Substitutions in a minibinder designed against RsfS

The target is the ribosomal silencing factor RsfS from Tissierellia.

Target sequence: MNKLDIILKVLDDRKAEDVNVLELKDSSIADTFVIATGTSVIQTKALADYIEEELDKNGFSLLSKEGLREGEWILMDADDIIIHIFTQRQREFYGIDDLWEE

Starting binder sequence: EERRIRRELRRLLKRLVRAANADFARRDAEGPPPPPPFDPAVARAMMRALISPDGPVAVRIVAEFLAQ

Here is the predicted structure of the unmutated complex.
């Protein structure tokens, strides 16, 4: 399985909500954003841990993580893919989906 | 050059996320009602800049917002 497939399988298996894959054409920051929602800060942290574990098992490493302590917005830098895991309230407050839905 | 810009954009994204989480943590603390988190319109503008094709402009815009 490629890196994106591993991430999406973990999110699906662990029942993350509102999973979006955004291909960032011509962007300098990354090729892809993966956006997902957890029902609680406990679930967002668990999702991040499961994703990291499965990536490690498949020979991929995260370059960095941010927000794991709080769990409201967790950022995981997987090089060409950046993963965002939000609680619902954080995702709605910042209107992240509005960036893509024009 | 592109690698330097990409690294800077990722650093700025992490700063944005850290600041957003810190504001949410403050809202949960005891005391007066917290002010709203990061103005969502400003945060969205920074995110839109971060994913735009013009990396050098994005760095300038986001760094200026975060410096305020």
């Amino acid at each position: 399985m490629n890196k994106l497939d591993i991430i999406l399988k973990v999110l699906d298996d662990r029942k993350a909500e509102d999973v979006n894959v955004l291909e960032l054409k011509d962007s300098s920051i990354a090729d892809t954003f993966v956006i997902a929602t957890g029902t609680s800060v406990i679930q967002t942290k668990a999702l991040a841990d499961y994703i990291e574990e499965e990536l490690d098992k498949n020979g991929f490493s995260l370059l960095s993580k941010e927000g794991l302590r709080e769990g409201e917005w967790i950022l995981m830098d997987a090089d060409d893919i950046i993963i965002h895991i939000f609680t619902q309230r954080q995702r709605e407050f910042y209107g992240i989906d509005d960036l893509w839905e024009e | 050059e592109e690698r330097r810009i990409r690294r800077e954009l990722r650093r700025l994204l992490k700063r944005l996320v850290r600041a957003a989480n810190a504001d949410f943590a403050r809202r949960d603390a005891e005391g007066p009602p917290p002010p709203p988190p990061f103005d969502p319109a400003v945060a969205r503008a920074m995110m839109r800049a971060l994913i735009s094709p013009d990396g050098p402009v994005a760095v300038r815009i986001v760094a200026e917002f975060l410096a305020q």

All structures here are computed models, so every effect on binding is a prediction rather than a measurement.

With the starting binder as the reference, Val17Phe + Met47Tyr weakens the modelled interaction. Val17, in the binder's first helix, lies against target Glu66, Trp73 and Leu75, and Phe extends this to Gly67 and Ile74. In the second helix, Tyr47 keeps the contacts of Met with target Trp73 and Leu99, adds Phe33 and Ile96, and hydrogen bonds to His84. However, binder Arg10 loses its salt bridge to target Asp79. The two rings may displace neighbouring side chains, although their effects cannot be separated.

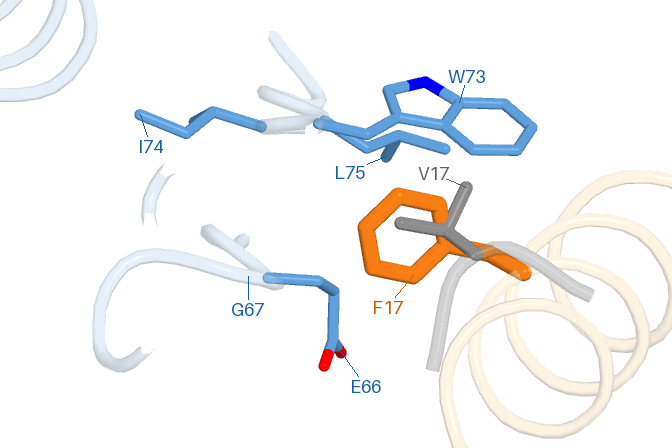
Val17Phe beside target Glu66, Gly67, Trp73, Ile74 and Leu75, with the old side chain in gray, the new one in orange and target residues in blue. Each close-up shows one of several predicted models, with close polar atoms joined by dashes; a bond that most other predictions lack is treated as absent in the text.

Lys14Arg + Ala20Ser, both in the first helix, leaves predicted affinity about the same. Arg14 keeps the contact with target Glu66 but leaves Leu75. Ser20 sits against target Trp73 and Tyr94, as Ala did, and adds hydrogen bonds to Gln90 and Tyr94, while binder Arg44 loses its bond to the Tyr94 backbone. These gains and losses may cancel, and the reference is unchanged.

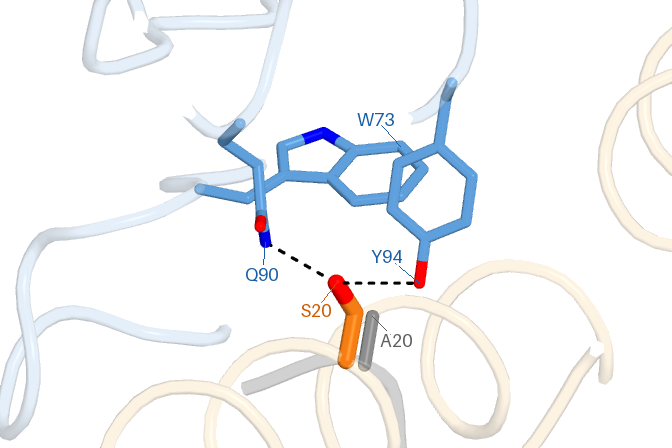
Ala20Ser with target Trp73, Gln90 and Tyr94.

Leu13Trp + Met47Tyr is expected to reduce affinity. Leu13, in the first helix, occupies a largely hydrophobic patch formed by target Ile29, Leu75, Ile82 and His84. Trp gives up Ile82 and reaches Phe33 and Trp73, while Tyr47 adds Ile96. Binder Leu50 and Ile51 lose contact with target Ile29 and Leu24, respectively, suggesting that the added bulk disturbs the seating of the second helix. Both Tyr47 variants fare worse, but neither tests it alone.

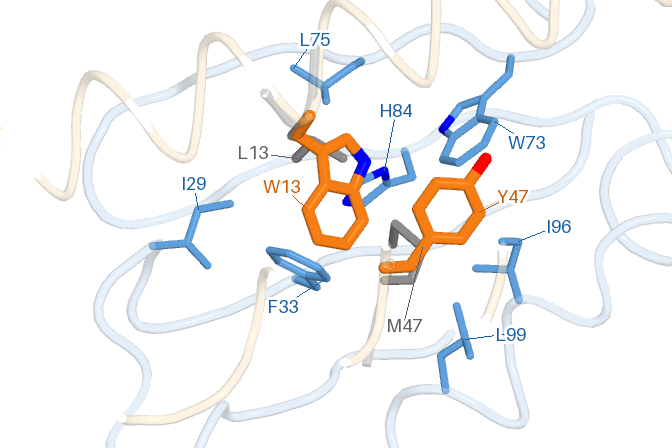
Leu13Trp + Met47Tyr among target Ile29, Phe33, Trp73, Leu75, His84, Ile96 and Leu99.

With Asn21Asp + Met47Pro, the modelled interaction gets much weaker. No reliable bound arrangement emerges, so the new contacts are unknown. In the reference, Asn21 of the first helix touches target Glu70 and hydrogen bonds to the Trp73 backbone. Asp would bring negative charge to this acidic loop, and Pro47 would remove a long hydrophobic side chain and probably distort the second helix. Either could account for the result.

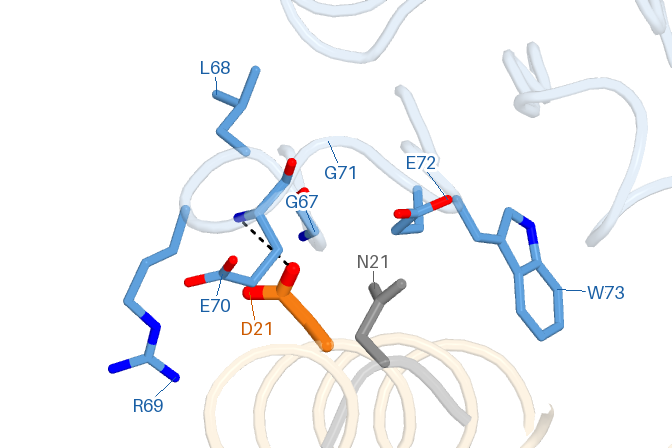
Asn21Asp and the target segment from Gly67 to Trp73.

Pro37Thr + Arg44Met has little effect on predicted affinity. Position 37, in the loop between the first two helices, has no stable target contact with either residue. In the second helix, Met44 gives up the hydrogen bond from Arg to the target Tyr94 backbone but spreads from Tyr94 and Gly95 onto Ile96 and Leu99, which binder Arg48 no longer touches. Hydrophobic contact may compensate for the lost bond. The variant is not retained.

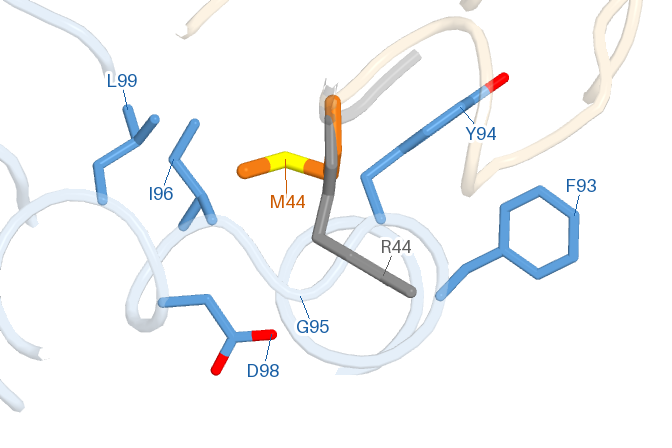
Arg44Met with target Phe93, Tyr94, Gly95, Ile96, Asp98 and Leu99.

Leu9Gln + Asn21Ala is expected to reduce affinity sharply. In the first helix, Gln9 remains against target Ile29 and replaces the packing of Leu on Ser28 with a hydrogen bond. Ala21 cannot make the side-chain bond to the target Trp73 backbone and only grazes Glu70 and Gln90. Binder Leu13 also loses target Ile82 and His84. The helix appears to loosen at two separate points, and either substitution may contribute.

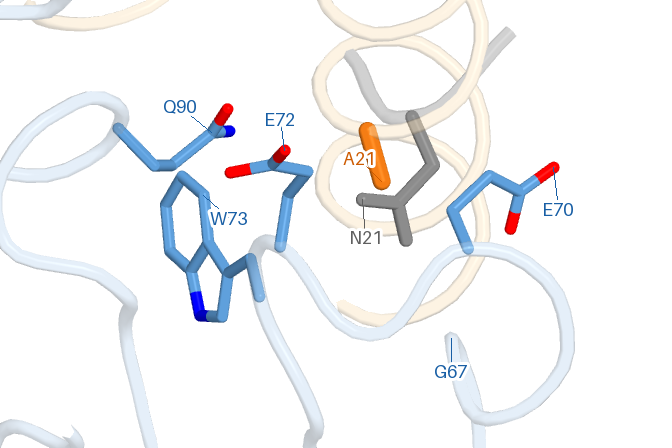
Asn21Ala near target Gly67, Glu70, Glu72, Trp73 and Gln90.

Pro37Ala + Phe38Met strengthens the modelled interaction and becomes the reference. Both positions lie in the binder's connecting loop. Ala37, like Pro, makes no lasting target contact, and Met38 rests on target Tyr94 as Phe did. The gains appear elsewhere: binder Pro36 meets target Phe93, and Arg48 forms a salt bridge with Glu102. A more flexible loop may settle better against the target helix, but neither substitution can be credited alone.

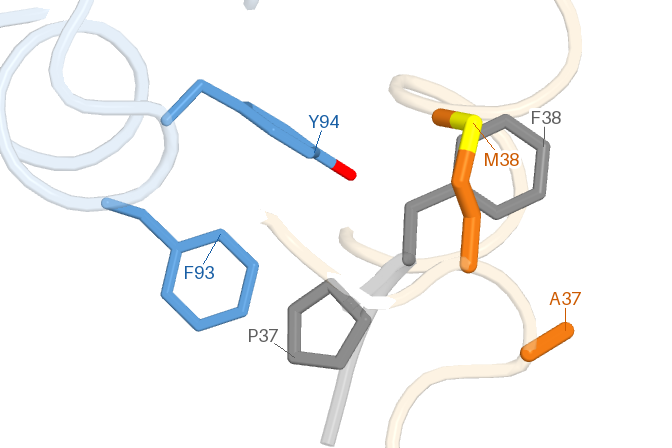
Pro37Ala + Phe38Met beside target Phe93 and Tyr94.

Pro40Met makes the modelled interaction weaker. Pro40, at the start of the second helix, lies on target Phe93 and Tyr94, and Met touches the same rings. Binder Arg44 exchanges packing on target Gly95 for a bond to its backbone, and Asn21 loses a hydrogen bond to Gln90 that is present in the new reference. These small shifts do not clearly explain the decline.

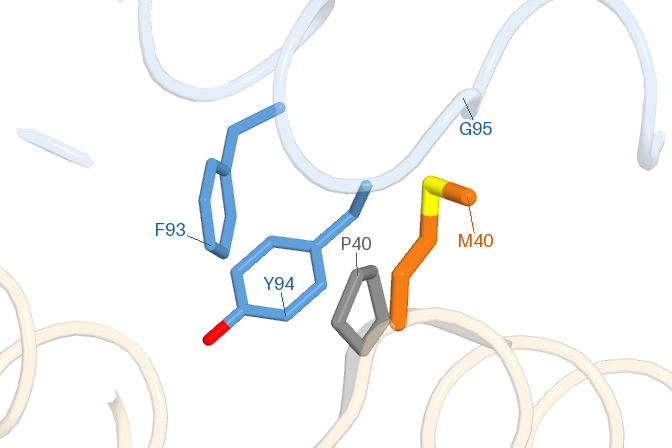
Pro40Met with target Phe93, Tyr94 and Gly95.

Pro40Ile leaves the modelled interaction essentially unchanged. Ile keeps target Phe93 but not Tyr94, which binder Met47 now touches, and binder Pro36 leaves Phe93. Proline is therefore not indispensable here. A compact side chain may suit the site better than the long, flexible Met, although nothing is gained and Pro40 stays.

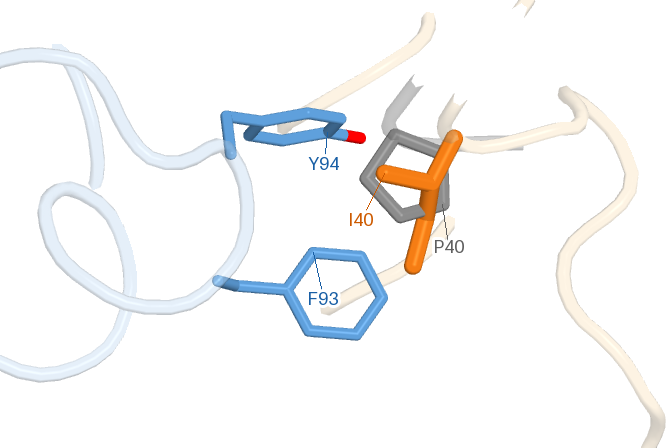
Pro40Ile beside target Phe93 and Tyr94.

For Arg6Phe + Gly55Glu, predicted affinity falls steeply. Phe6, early in the first helix, touches target Ser28 and Ile29 as Arg did. Gly55, in the third helix, only brushes Ser28, whereas Glu packs against it and forms a hydrogen bond. Farther along the first helix, binder Val17 and Arg18 lose their packing on target Glu66. Crowding near Ser28 may shift the binder, and replacing a positive charge while adding a negative one probably suits this acidic target poorly.

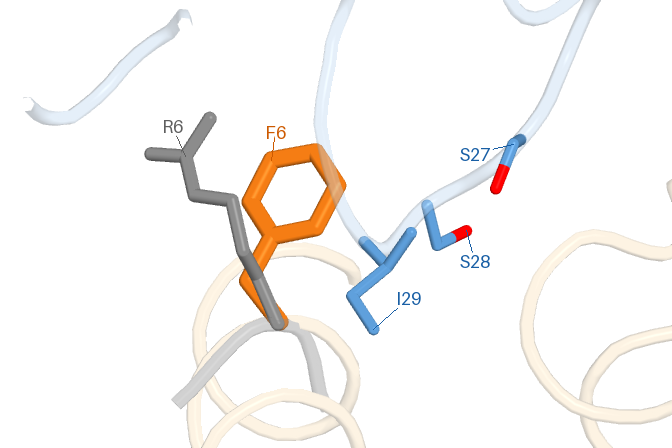
Arg6Phe with target Ser27, Ser28 and Ile29.

Arg10Tyr + Leu13Phe is expected to lower affinity. Arg10, in the first helix, forms salt bridges with target Asp77 and Asp79 and hydrogen bonds to the backbones of Ile29 and Asp79. Tyr makes none of these, lying instead on Ser64, Leu75, Asp77 and Ile82. Phe13 trades target Ile82 for Phe33. Binder Arg6 takes over the interactions with Asp77 and the Ile29 backbone, apparently without full compensation. Loss of the Arg10 network is a plausible cause, though the larger residue at 13 may also matter.

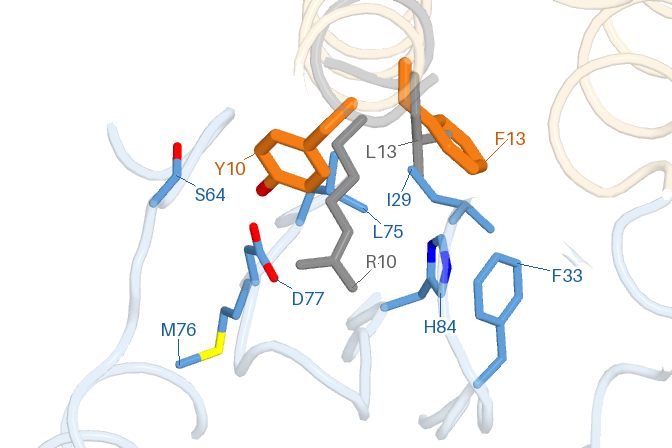
Arg10Tyr + Leu13Phe among target Ile29, Phe33, Ser64, Leu75, Met76, Asp77 and His84.

Ala43Val is expected to enhance affinity and is carried forward as the new reference. This second-helix position packs against target Tyr94 both before and after, while binder Met38 loses its own contact with that ring. Because the substitution is made alone, the gain can be assigned to it. The slightly larger hydrophobic side chain probably fills the space beside Tyr94 more completely.

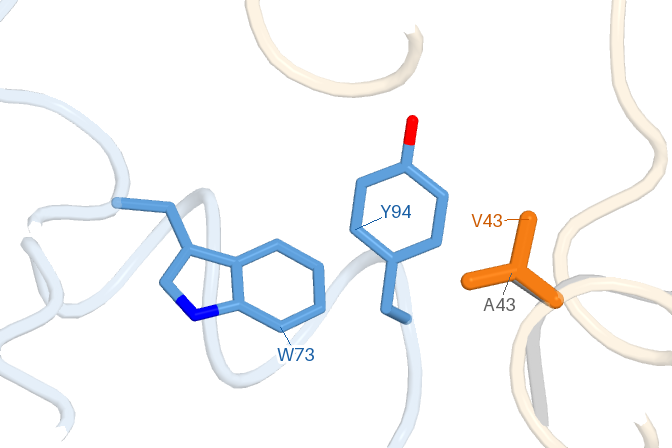
Ala43Val with target Trp73 and Tyr94.

Arg27Trp + Arg48Tyr produces no clear change in the modelled interaction. Trp27, late in the first helix, touches target Phe93 just as Arg does in the reference. Tyr48, in the second helix, preserves both the packing on target Leu99 and the hydrogen bond to the Asp98 backbone. The rings seem merely to reproduce what the arginines provide, and they are not kept.

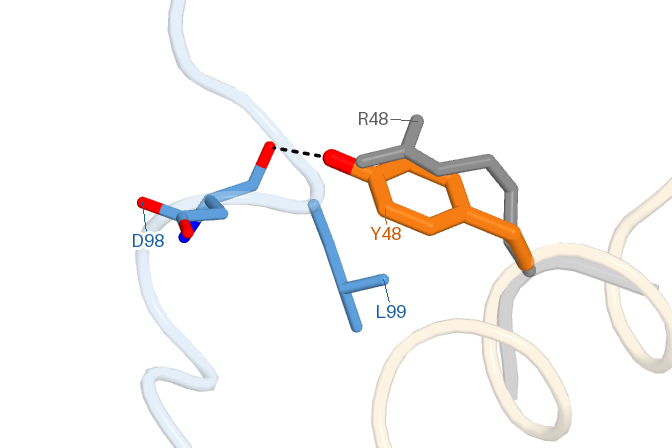
Arg48Tyr beside target Asp98 and Leu99.

With Asn21His, predicted affinity holds about steady. His retains the hydrogen bond to the target Trp73 backbone and the contact with Glu70, loses the bond to Gln90, and adds packing on Gly67, Glu72 and Trp73. Like Asn, it can both donate and accept hydrogen bonds, which probably lets it fill the same role. The reference keeps Asn21.

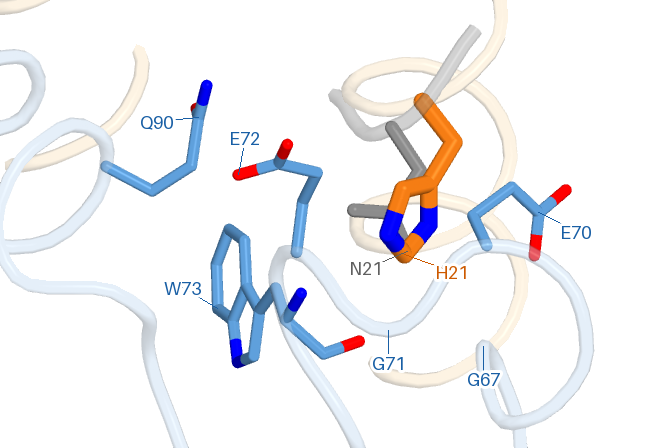
Asn21His with target Gly67, Glu70, Gly71, Glu72, Trp73 and Gln90.

Asn21Val weakens the modelled interaction. Val touches target Glu70 and Trp73 but has no polar side-chain group, so the bonds to the Trp73 backbone and Gln90 both disappear. Binder Leu13, Val17 and Phe24 also lose contact with target His84, Glu66 and Glu72, respectively. Since His is tolerated without the Gln90 bond, the Trp73 backbone bond appears to be the important one, consistent with the earlier Ala21 variant.

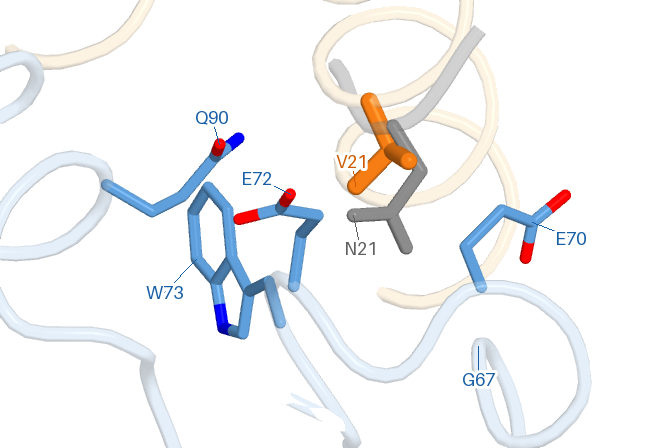
Asn21Val with target Gly67, Glu70, Glu72, Trp73 and Gln90.

Leu9Tyr + Arg10Glu is expected to reduce affinity by a large margin. Tyr9 keeps the contacts of Leu with target Ser28 and Ile29. Glu10 hydrogen bonds to target Ser64, which binder Lys14 no longer does, but it forfeits the salt bridges and backbone bonds of Arg and places a negative charge beside Asp77. Binder Arg6 again picks up some of those partners. Charge repulsion is the likeliest explanation, although a cost from Tyr9 cannot be excluded.

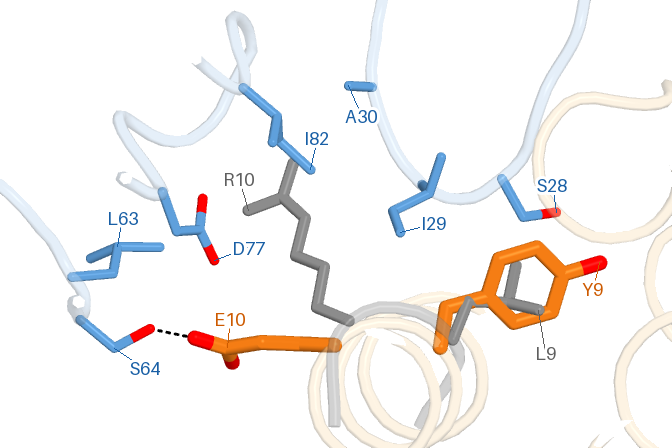
Leu9Tyr + Arg10Glu among target Ser28, Ile29, Ala30, Leu63, Ser64, Asp77 and Ile82.

With Lys14Arg + Phe24Gln, the modelled interaction gets stronger, and the variant becomes the reference. Arg14 maintains the hydrogen bond to target Ser64 and the contact with Glu66 while leaving Leu75. Gln24, farther along the first helix, loses target Phe93 but stays against Glu72, Arg89 and Gln90, polar neighbours that may suit an amide better than a phenyl ring. Binder Met47 also gains target Phe33 and Ile96. Arg14 brought no gain when paired with Ser20 in an earlier reference, but that does not isolate the effect of Gln24.

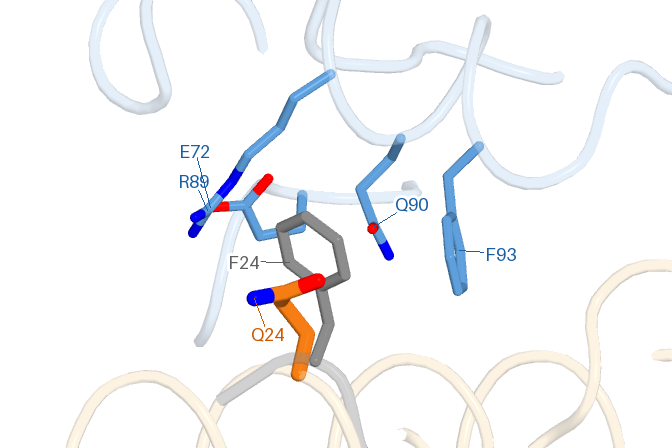
Phe24Gln with target Glu72, Arg89, Gln90 and Phe93.

The best design overall carries Lys14Arg + Phe24Gln + Pro37Ala + Phe38Met + Ala43Val. Its modelled interaction is much stronger than that of the starting binder, and its interface is predicted with confidence.

Final binder sequence: EERRIRRELRRLLRRLVRAANADQARRDAEGPPPPPAMDPAVVRAMMRALISPDGPVAVRIVAEFLAQ

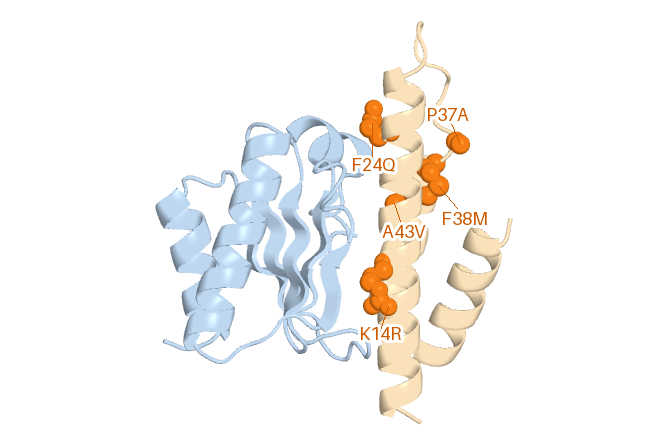
The final complex, with the target in pale blue, the binder in pale orange and side chains that differ from the start as orange spheres.

Against RsfS, the predictions favor a hydrophobic centre of moderately sized side chains. Binder Leu9, Leu13 and Val17 cover target Ile29, Leu75, Ile82 and Trp73, while Val43, Met47 and Ile51 cover Tyr94, Trp73, Phe33 and Leu99. Around this centre, they favor Arg10 facing target Asp77 and Asp79, and Asn or His at binder position 21 bonding to the Trp73 backbone. Arg14 with Gln24 suits the polar rim, Ala37 with Met38 suits the loop, and Pro or Ile serves at position 40.

The models argue against nonpolar residues at binder position 21 and Met at 40. On the evidence of paired substitutions, they also disfavor new acidic residues near the target's carboxylates, proline within the second helix, crowding beside target Ser28, and aromatic rings at binder positions 10, 13, 17 and 47, even where those rings touch more of the target.